# A nanobody against dynein light chain: review of the interface

A glutamate in a short loop between two helices of dynein light chain sat at the centre of this binding site, with lysines, arginines, tyrosines and other acidic residues around it. The binder was a 122-residue nanobody (VHH), varied by a script. Every structure and every change in binding described here came from a computer model and its scoring of the interface, with nothing measured at the bench.

Target sequence: MNNSVIKNADMSHQMQKHALAVGIDSVRKYELEKDIADQLKKEFDTRYGPTWHCIVGRNFGSSVTHEPDSFIYFYVEKYAVLLYKSG

Starting nanobody: QVQLQESGGGLVQPGGSLRLSCAASGFSLSDYAVSWVRQAPGEGREWVSRIFAQFGFKYYADSVKGRFTIARDNVKNTLYLLMDSLKSDDTAVYYCARPEGRSAPMDELGYWGQGTQVTVSS

Here is the predicted structure of the unmutated complex.
């Protein structure tokens, strides 16, 4: 069963797979959007270095400036996830 | 005070069905995820199913997928586990459980009922 869809990415294929895996795990583990986002941000800060930002919700617009190769916007279940590095 | 009370267990033949209930008090099922966890004799606890509060997402262990259904009634504040196509491997004490807080991960369950025995035997 495919629980995720990438909508837009400026990110290596390996990092994209990692983001999806962590996203799927976090959605199944945490009730609140803020805790899902925190888990993704912390994992990426730990794995790839700071500073990552993550927004999780069901319906939002966004405009961000991000570093090269450090941006992904994807869906996990019915959540939209924006994850990017800036700073 | 948070309390969880399971009922509905019993003896059933293989292929049979049961419905377990978990009455919750001291908190609302509309605010907290709740899980069913089972423990067979001499075994550790095995997570069975969970339903999330905010959007009602449901998850199942592979061993019960397609046979068990989790449901809740927020008016009665009661969680259910509908078990079909029961097998001898399903014999266990079944618990309902809740994490300690809304930000706690679902694998850190802090509030447990006393359990209800399900026995599947020919």
């Amino acid at each position: 069963m495919n629980n995720s869809v990438i909508k837009n990415a400026d990110m290596s294929h390996q990092m994209q797979k990692h983001a999806l895996a962590v996203g799927i795990d976090s959605v199944r583990k945490y009730e609140l959007e803020k805790d899902i986002a925190d888990q993704l941000k912390k994992e990426f800060d730990t794995r790839y270095g700071p500073t990552w930002h993550c927004i999780v919700g069901r319906n939002f617009g966004s405009s961000v400036t991000h570093e090269p190769d450090s941006f992904i916007y994807f869906y996990v279940e019915k959540y939209a996830v924006l994850l990017y590095k800036s700073g | 005070q948070v309390q969880l009370q399971e009922s509905g267990g019993g003896l059933v033949q293989p292929g049979g069905s049961l419905r377990l209930s978990c009455a919750a008090s001291g908190f609302s099922l509309s605010d907290y995820a709740v899980s069913w966890v089972r423990q067979a004799p001499g075994e550790g606890r095995e997570w069975v199913s969970r339903i999330f509060a905010q959007f009602g997402f449901k998850y199942y262990a592979d061993s019960v997928k397609g046979r068990f259904t989790i449901a809740r009634d927020n008016v009665k504040n009661t969680l259910y586990l509908l078990m079909d196509s029961l097998k001898s491997d399903d014999t266990a004490v079944y618990y309902c459980a809740r994490p300690e807080g809304r930000s706690a991960p679902m694998d850190e369950l802090g509030y447990w009922g006393q359990g209800t025995q399900v026995t599947v035997s020919s």

Numbering runs sequentially along each chain, without an antibody numbering scheme. At the start, the binder's CDR2 loop met that glutamate, target Glu31, and reached across to target Arg58, Lys78 and Tyr79. CDR3 lay along the target from Lys29 to Asp35. Each step was made on the best design so far, called the parent sequence, and compared with it.

## CDR3 and CDR2 around the target's Tyr30–Leu32 loop

The first step paired R102K with P105L in CDR3, and the modelled interface deteriorated sharply. Binder Arg102 had rested against target Leu32, and Pro105 against target Lys29 and Tyr30. The variant could not be placed on the target with confidence. Lysine keeps the charge of arginine, whereas leucine removes the backbone restraint of proline, so P105L looked the more disruptive swap, though the two were not separated.

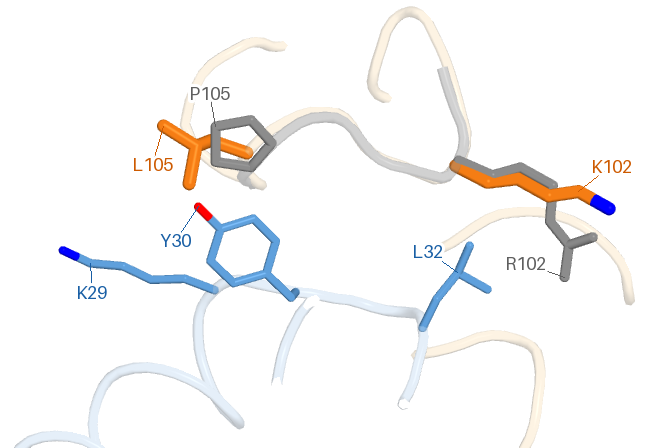
P105L and R102K beside target Lys29, Tyr30 and Leu32, with old side chains in gray, new ones in orange and target residues in blue. Dashes in these pictures mark polar contacts in a single prediction; the discussion ignores those that don't recur across predictions.

M106H, alone in CDR3, scored far below the parent sequence. Binder Met106 had packed against target Lys29 while their backbones shared a hydrogen bond. With histidine, no reliable binding arrangement emerged. A rigid, polar ring may have fitted poorly where a flexible, nonpolar chain had let the backbones approach.

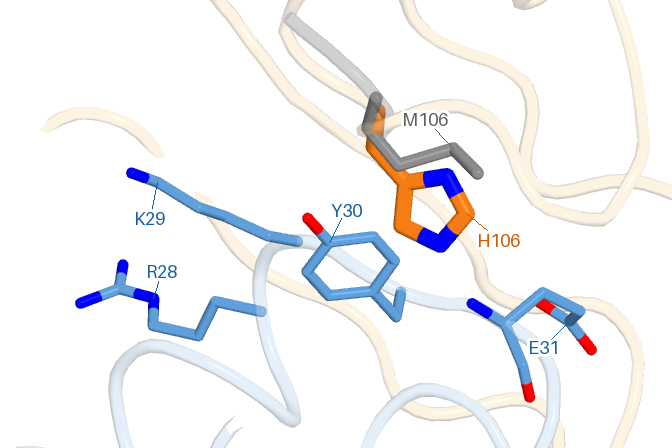
M106H with target Arg28, Lys29, Tyr30 and Glu31.

In CDR2, F52Y with A53S was also far inferior by the score. Binder Phe52 had lain against target Arg28, Tyr30 and Glu31, and the backbone of Ala53 had hydrogen-bonded to that glutamate. Each swap added a hydroxyl, perhaps where there was little room, but the predicted complex was too uncertain to show a cause.

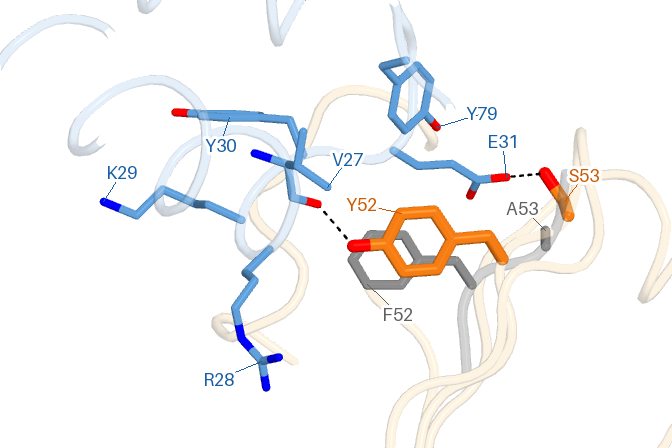
F52Y and A53S near target Val27 to Glu31 and Tyr79.

The CDR3 swap S103R made the modelled interface deteriorate severely. Binder Ser103 had formed hydrogen bonds to target Lys34 and Asp35, near the start of a helix. Arginine might in principle pair with the aspartate, yet the variant found no dependable position. Its length, and a positive charge beside the target's lysine, probably counted against it.

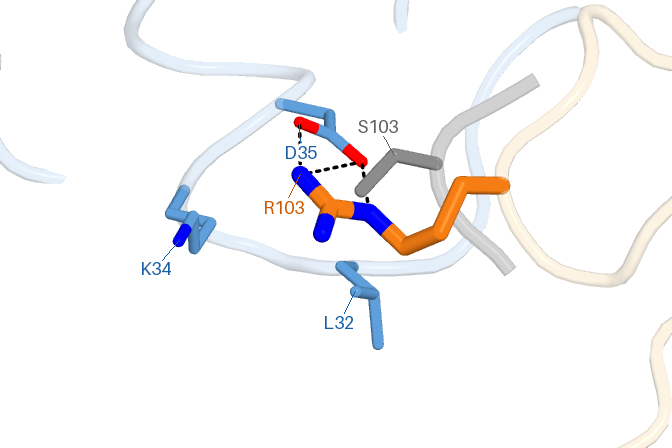
S103R beside target Leu32, Lys34 and Asp35.

With F52R in CDR2, the modelled interface improved, and the variant became the parent sequence. Where phenylalanine had only packed, binder Arg52 hydrogen-bonded to the backbone of target Val27 and Tyr30 and to target Tyr79, while lying against Glu31 and Tyr79. Backbone carbonyls near the end of a helix often lack partners, which may explain why a long, positive hydrogen-bond donor suited this spot. Elsewhere, binder Tyr59 gained a hydrogen bond to target Glu77, and Met106 extended its packing to target Tyr30 and Glu31.

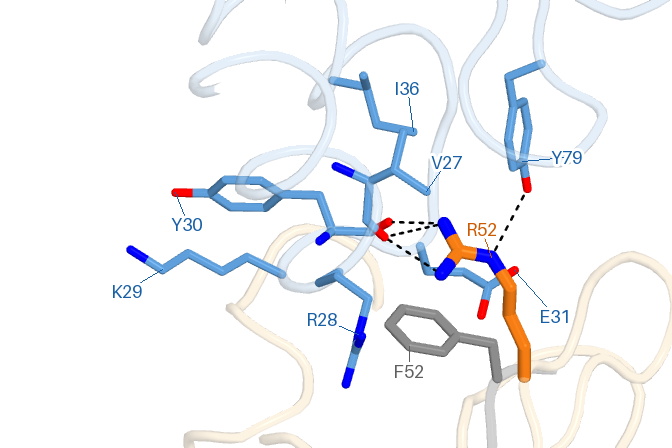
F52R among target Val27 to Glu31, Ile36 and Tyr79.

## The CDR3 backbone contact at target Lys29 and its surroundings

Q54L in CDR2 and M106W in CDR3 together scored far below the new parent sequence. Binder Gln54 had bonded through its backbone to target Glu31, and Met106 had lain along target Arg28 to Glu31. The model could not settle on a complex. The bulk of tryptophan or the loss of glutamine's polar tip could each have been responsible.

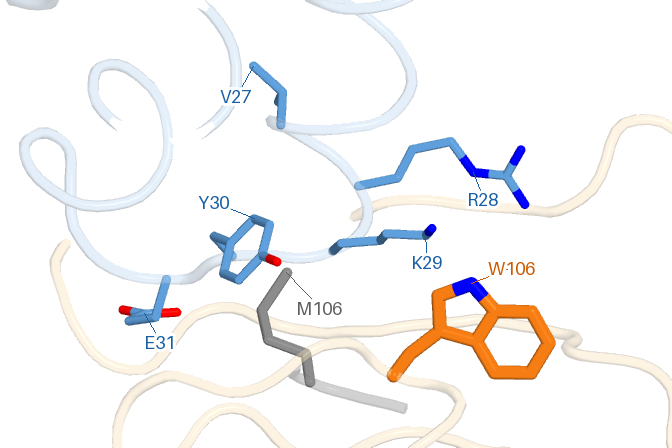
M106W with the target stretch from Val27 to Glu31.

The next step combined R102E and M106D in CDR3 and was greatly inferior by the score. In the parent sequence, these binder positions had covered target Leu32 and the stretch around Lys29, and the variant gave no trustworthy contacts to compare. Acidic groups might seem suited to a site bearing Arg28 and Lys29. Both replaced side chains had served as packing surfaces, however, and burying carboxylates near target Glu31 was probably costly.

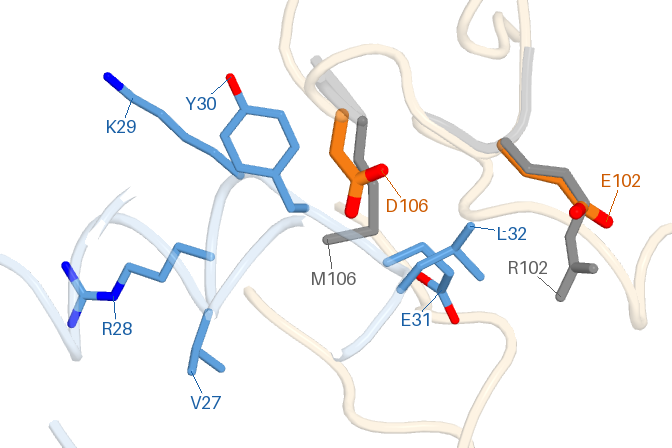
M106D and R102E along target Val27 to Leu32.

When F57L in CDR2 was paired with M106L in CDR3, the modelled interface improved greatly, and both swaps joined Arg52 in the parent sequence. Binder Leu57 packed against target Glu77, whereas phenylalanine had touched Lys78. Leu106 kept the backbone hydrogen bond to target Lys29 and packed against Lys29 and Tyr30. Binder Arg52 also gained a salt bridge to target Glu31 and Gln54 settled against target Tyr79, while Tyr59 lost its bond to target Glu77. The compact leucines may have let both loops seat better, but neither could be credited alone.

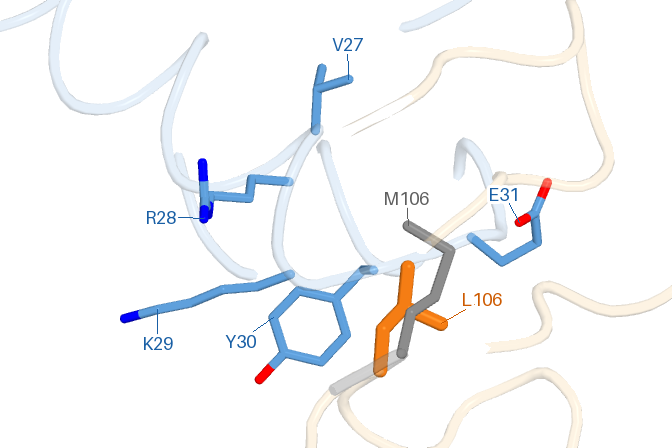
M106L beside target Val27, Arg28, Lys29, Tyr30 and Glu31.

P105Y, at the adjacent CDR3 position, scored far below this parent sequence. Binder Pro105 had contacted target Tyr30, and tyrosine reached both Lys29 and Tyr30. Across the interface, binder Tyr59 regained its bond to target Glu77, while Gln54 lost a hydrogen bond to target Tyr79. The broader local contact did not help, possibly because proline had been holding CDR3 in a useful shape.

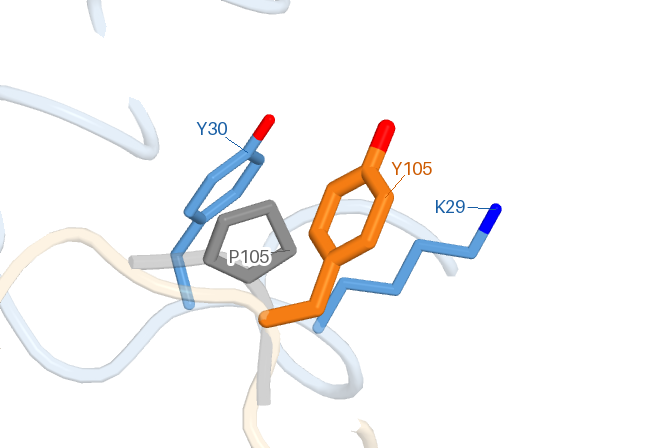
P105Y next to target Lys29 and Tyr30.

## CDR2 between target Val27 and Tyr79

The modelled interface deteriorated heavily with R52S and Y59F, both in CDR2. Binder Ser52 only grazed target Glu31, giving up arginine's salt bridge and its hydrogen bonds to the target backbone and Tyr79. Binder Gln54 also lost its hold on target Tyr79. Phe59 still lay against target Arg28 as tyrosine had, so the shortening at position 52 was the likelier cause, although it was not tested alone.

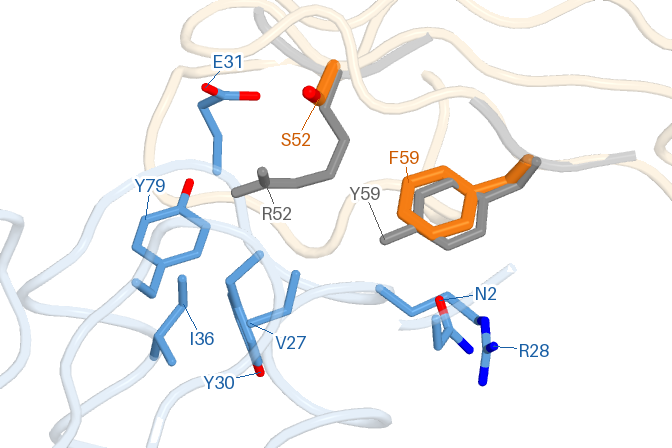
R52S and Y59F with target residues including Val27, Arg28, Tyr30, Glu31 and Tyr79.

L57N, on its own in CDR2, was far inferior by the score. Asparagine replaced leucine's packing against target Glu77 with a hydrogen bond, and binder Tyr59 bonded to that glutamate too. Binder Leu106 gained contact with target Glu31, but Arg52 lost its salt bridge there. Hydrogen bonds near an interface's edge compete with water, and these apparently did not repay what was lost.

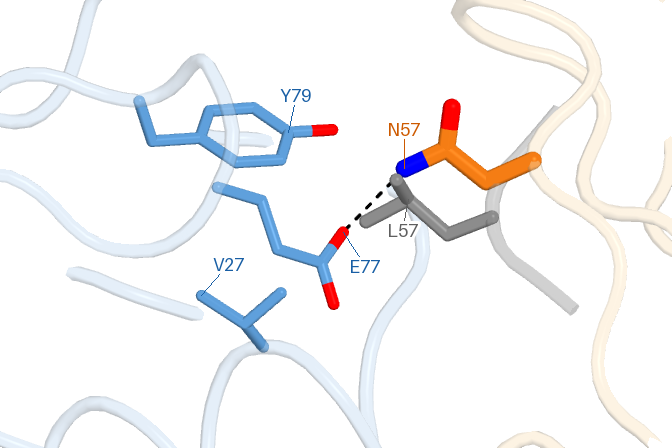
L57N near target Val27, Glu77 and Tyr79.

R52K, in the same loop, scored above the parent sequence and was carried forward. Binder Lys52 kept the hydrogen bonds to the backbone of target Val27 and Tyr30 and to Tyr79, and still packed against Glu31. It lacked arginine's salt bridge and backbone bond to that glutamate, and binder Ala53 stopped packing there. The contacts alone therefore did not explain the gain. A compact ammonium group may have fitted among the target's oxygen atoms better than a broad guanidinium group.

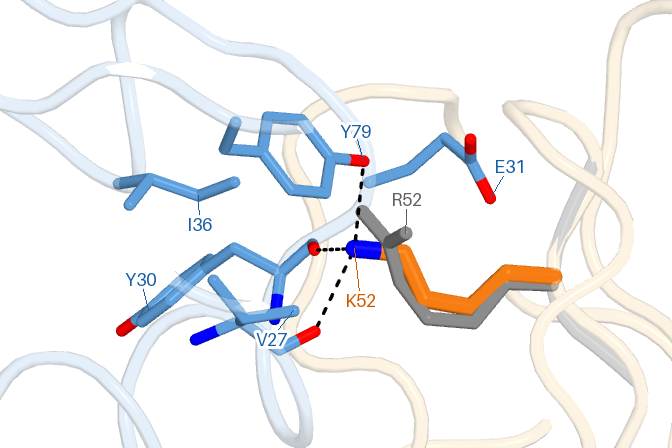
R52K among target Val27, Tyr30, Glu31, Ile36 and Tyr79.

## The flanks at target Asp35 and Arg58

After S103F in CDR3, the modelled interface deteriorated steeply. Phenylalanine lay against target Glu31 and Leu32 in place of serine's hydrogen bonds to Lys34 and Asp35. Binder Arg102 lost its own contact with target Leu32, although Arg50 gained a bond to the backbone of target Arg28. Together with S103R, this suggested that the position needed a small polar side chain.

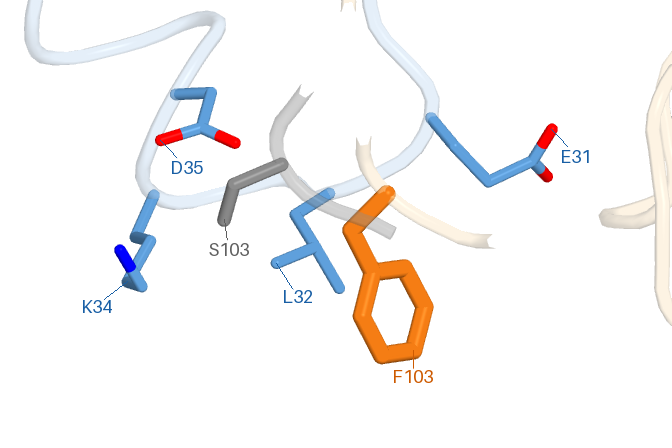
S103F with target Glu31, Leu32, Lys34 and Asp35.

The CDR2 swap F55E fell far below the parent sequence by the score. Binder Phe55 had packed against target Arg58, Lys78 and Tyr79. Glutamate formed a salt bridge with Arg58 and still touched Tyr79, but it no longer met Lys78, and binder Gln54 lost its hydrogen bonds to target Glu33 and Tyr79. A charge pair was seemingly a poor exchange for a ring that covered this patch and may have steadied its neighbour.

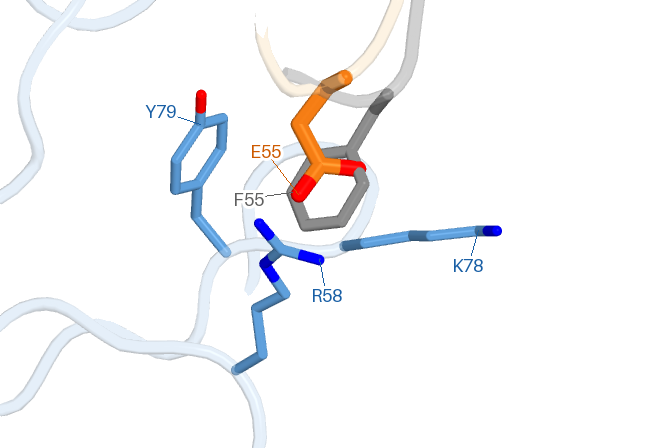
F55E beside target Arg58, Lys78 and Tyr79.

## CDR1 and the borders of CDR2 and CDR3

A33R in CDR1, combined with A53K in CDR2, proved far inferior by the score. Binder Ala33 had only brushed target Glu31, while Ala53 had bonded to it through the backbone. Despite the added charges complementing that glutamate, the prediction gave no firm placement. Two long, positive side chains may have crowded the space near binder Lys52.

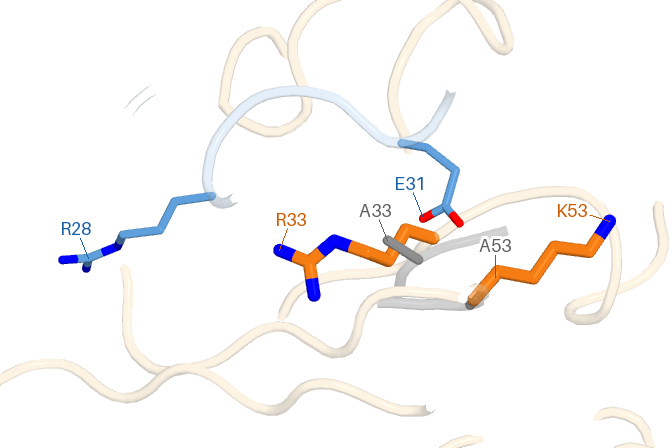
A33R and A53K near target Arg28 and Glu31.

A104V in CDR3 scored about level with the parent sequence and was not kept. Alanine and valine alike made only glancing contact with target Lys29 and Tyr30. This side chain apparently lay far enough from the target for a modest increase in size to matter little.

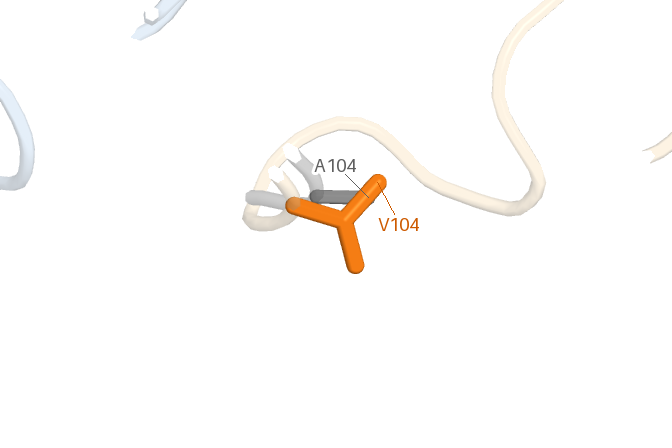
A104V, with no target residue close enough to be drawn.

With S103H and L106Q, both in CDR3, the modelled interface deteriorated. Binder His103 kept a hydrogen bond to target Asp35 and packed against it and Leu32, but lost the bond to Lys34. Gln106 preserved the backbone bond to target Lys29 and extended its packing to Glu31, while binder Arg50 came near the like-charged target Arg28. The surviving Asp35 bond may explain why the drop was smaller than with arginine or phenylalanine at position 103, though the paired swap left that uncertain.

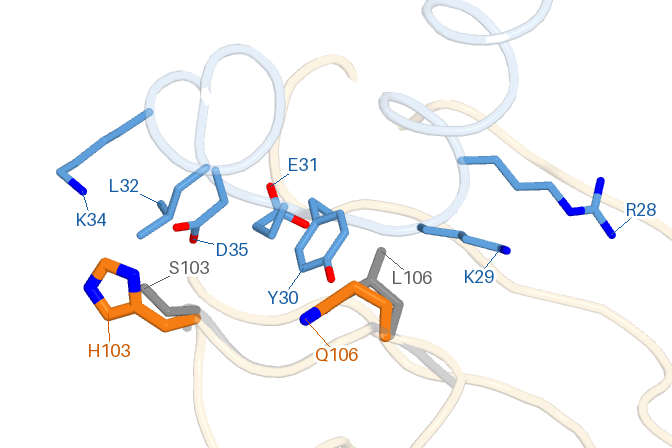
L106Q and S103H along target Arg28 to Leu32, Lys34 and Asp35.

A33N in CDR1 with L57K in CDR2 scored far below the parent sequence. Binder Asn33 remained as marginal to target Glu31 as alanine had been. Lys57 lay against target Glu77 as leucine had, without forming a salt bridge. Binder Tyr59 gained a hydrogen bond to that same glutamate while Gln54 lost its bond and packing with target Tyr79, which suggested an unfavorable shift of CDR2.

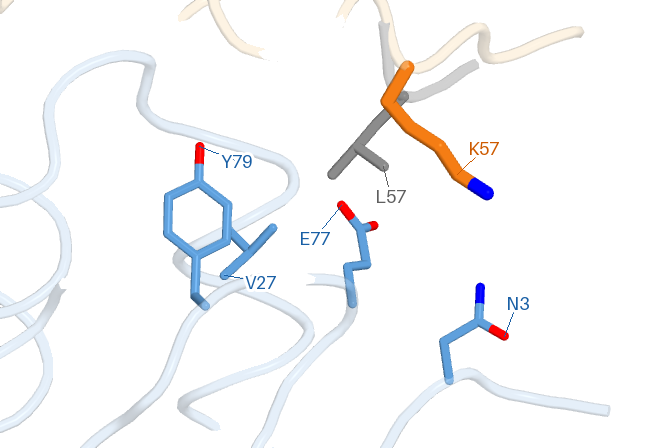
L57K with target Asn3, Val27, Glu77 and Tyr79.

Y32W in CDR1 and K52T in CDR2 left the design greatly inferior by the score. Binder Tyr32 had scarcely reached target Glu31, and tryptophan made no consistent target contact. Thr52 only skimmed Glu31, without lysine's hydrogen bonds to target Val27, Tyr30 and Tyr79. Binder Gln54 stopped packing against target Tyr79, and binder Arg50 again approached target Arg28. As with serine, insufficient reach at position 52 was the probable cause, though this step did not isolate it.

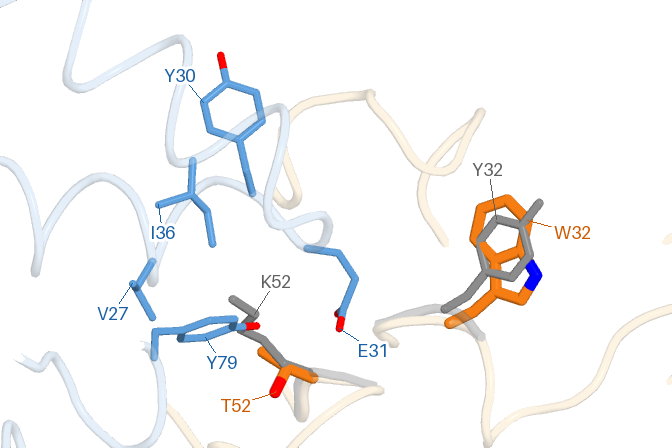
K52T and Y32W with target Val27, Tyr30, Glu31, Ile36 and Tyr79.

## The interface as a whole

The best design carried F52K, F57L and M106L relative to the start. It scored far above the starting nanobody, and its interface was predicted with confidence.

Final nanobody: QVQLQESGGGLVQPGGSLRLSCAASGFSLSDYAVSWVRQAPGEGREWVSRIKAQFGLKYYADSVKGRFTIARDNVKNTLYLLMDSLKSDDTAVYYCARPEGRSAPLDELGYWGQGTQVTVSS

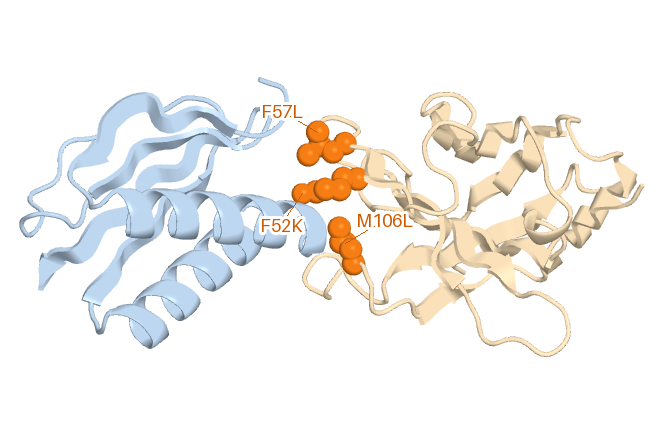
The whole final complex, with the target in pale blue, the binder in pale orange and the side chains that differ from the start as orange spheres.

In CDR2, the predictions favored a long, positive hydrogen-bond donor at position 52, lysine ahead of arginine, reaching target Tyr79 and the backbone of Val27 and Tyr30. Beside it, the best design kept a small Ala53 and a polar Gln54, both bonded through their backbones to target Glu31. Several large declines coincided with binder Gln54 losing contact with target Tyr79. Nonpolar packing was preferred further along the loop, with Phe55 against target Arg58, Lys78 and Tyr79, and Leu57 against target Glu77.

In CDR3, the predictions favored a small polar Ser103 for target Lys34 and Asp35, Pro105 against target Tyr30, and an aliphatic residue at 106 with its backbone bonded to target Lys29. Leucine served there in the best design, although its benefit was seen only together with F57L. Binder Arg102 remained against target Leu32, and position 104 tolerated valine.

The predictions disfavored bulky residues at binder positions 103 and 105, histidine at 106, and designs with a short side chain at 52. They also argued against trading the packing at 55 or 57 for a polar partner to a nearby target charge, since those variants scored far lower even when the salt bridge or hydrogen bond formed.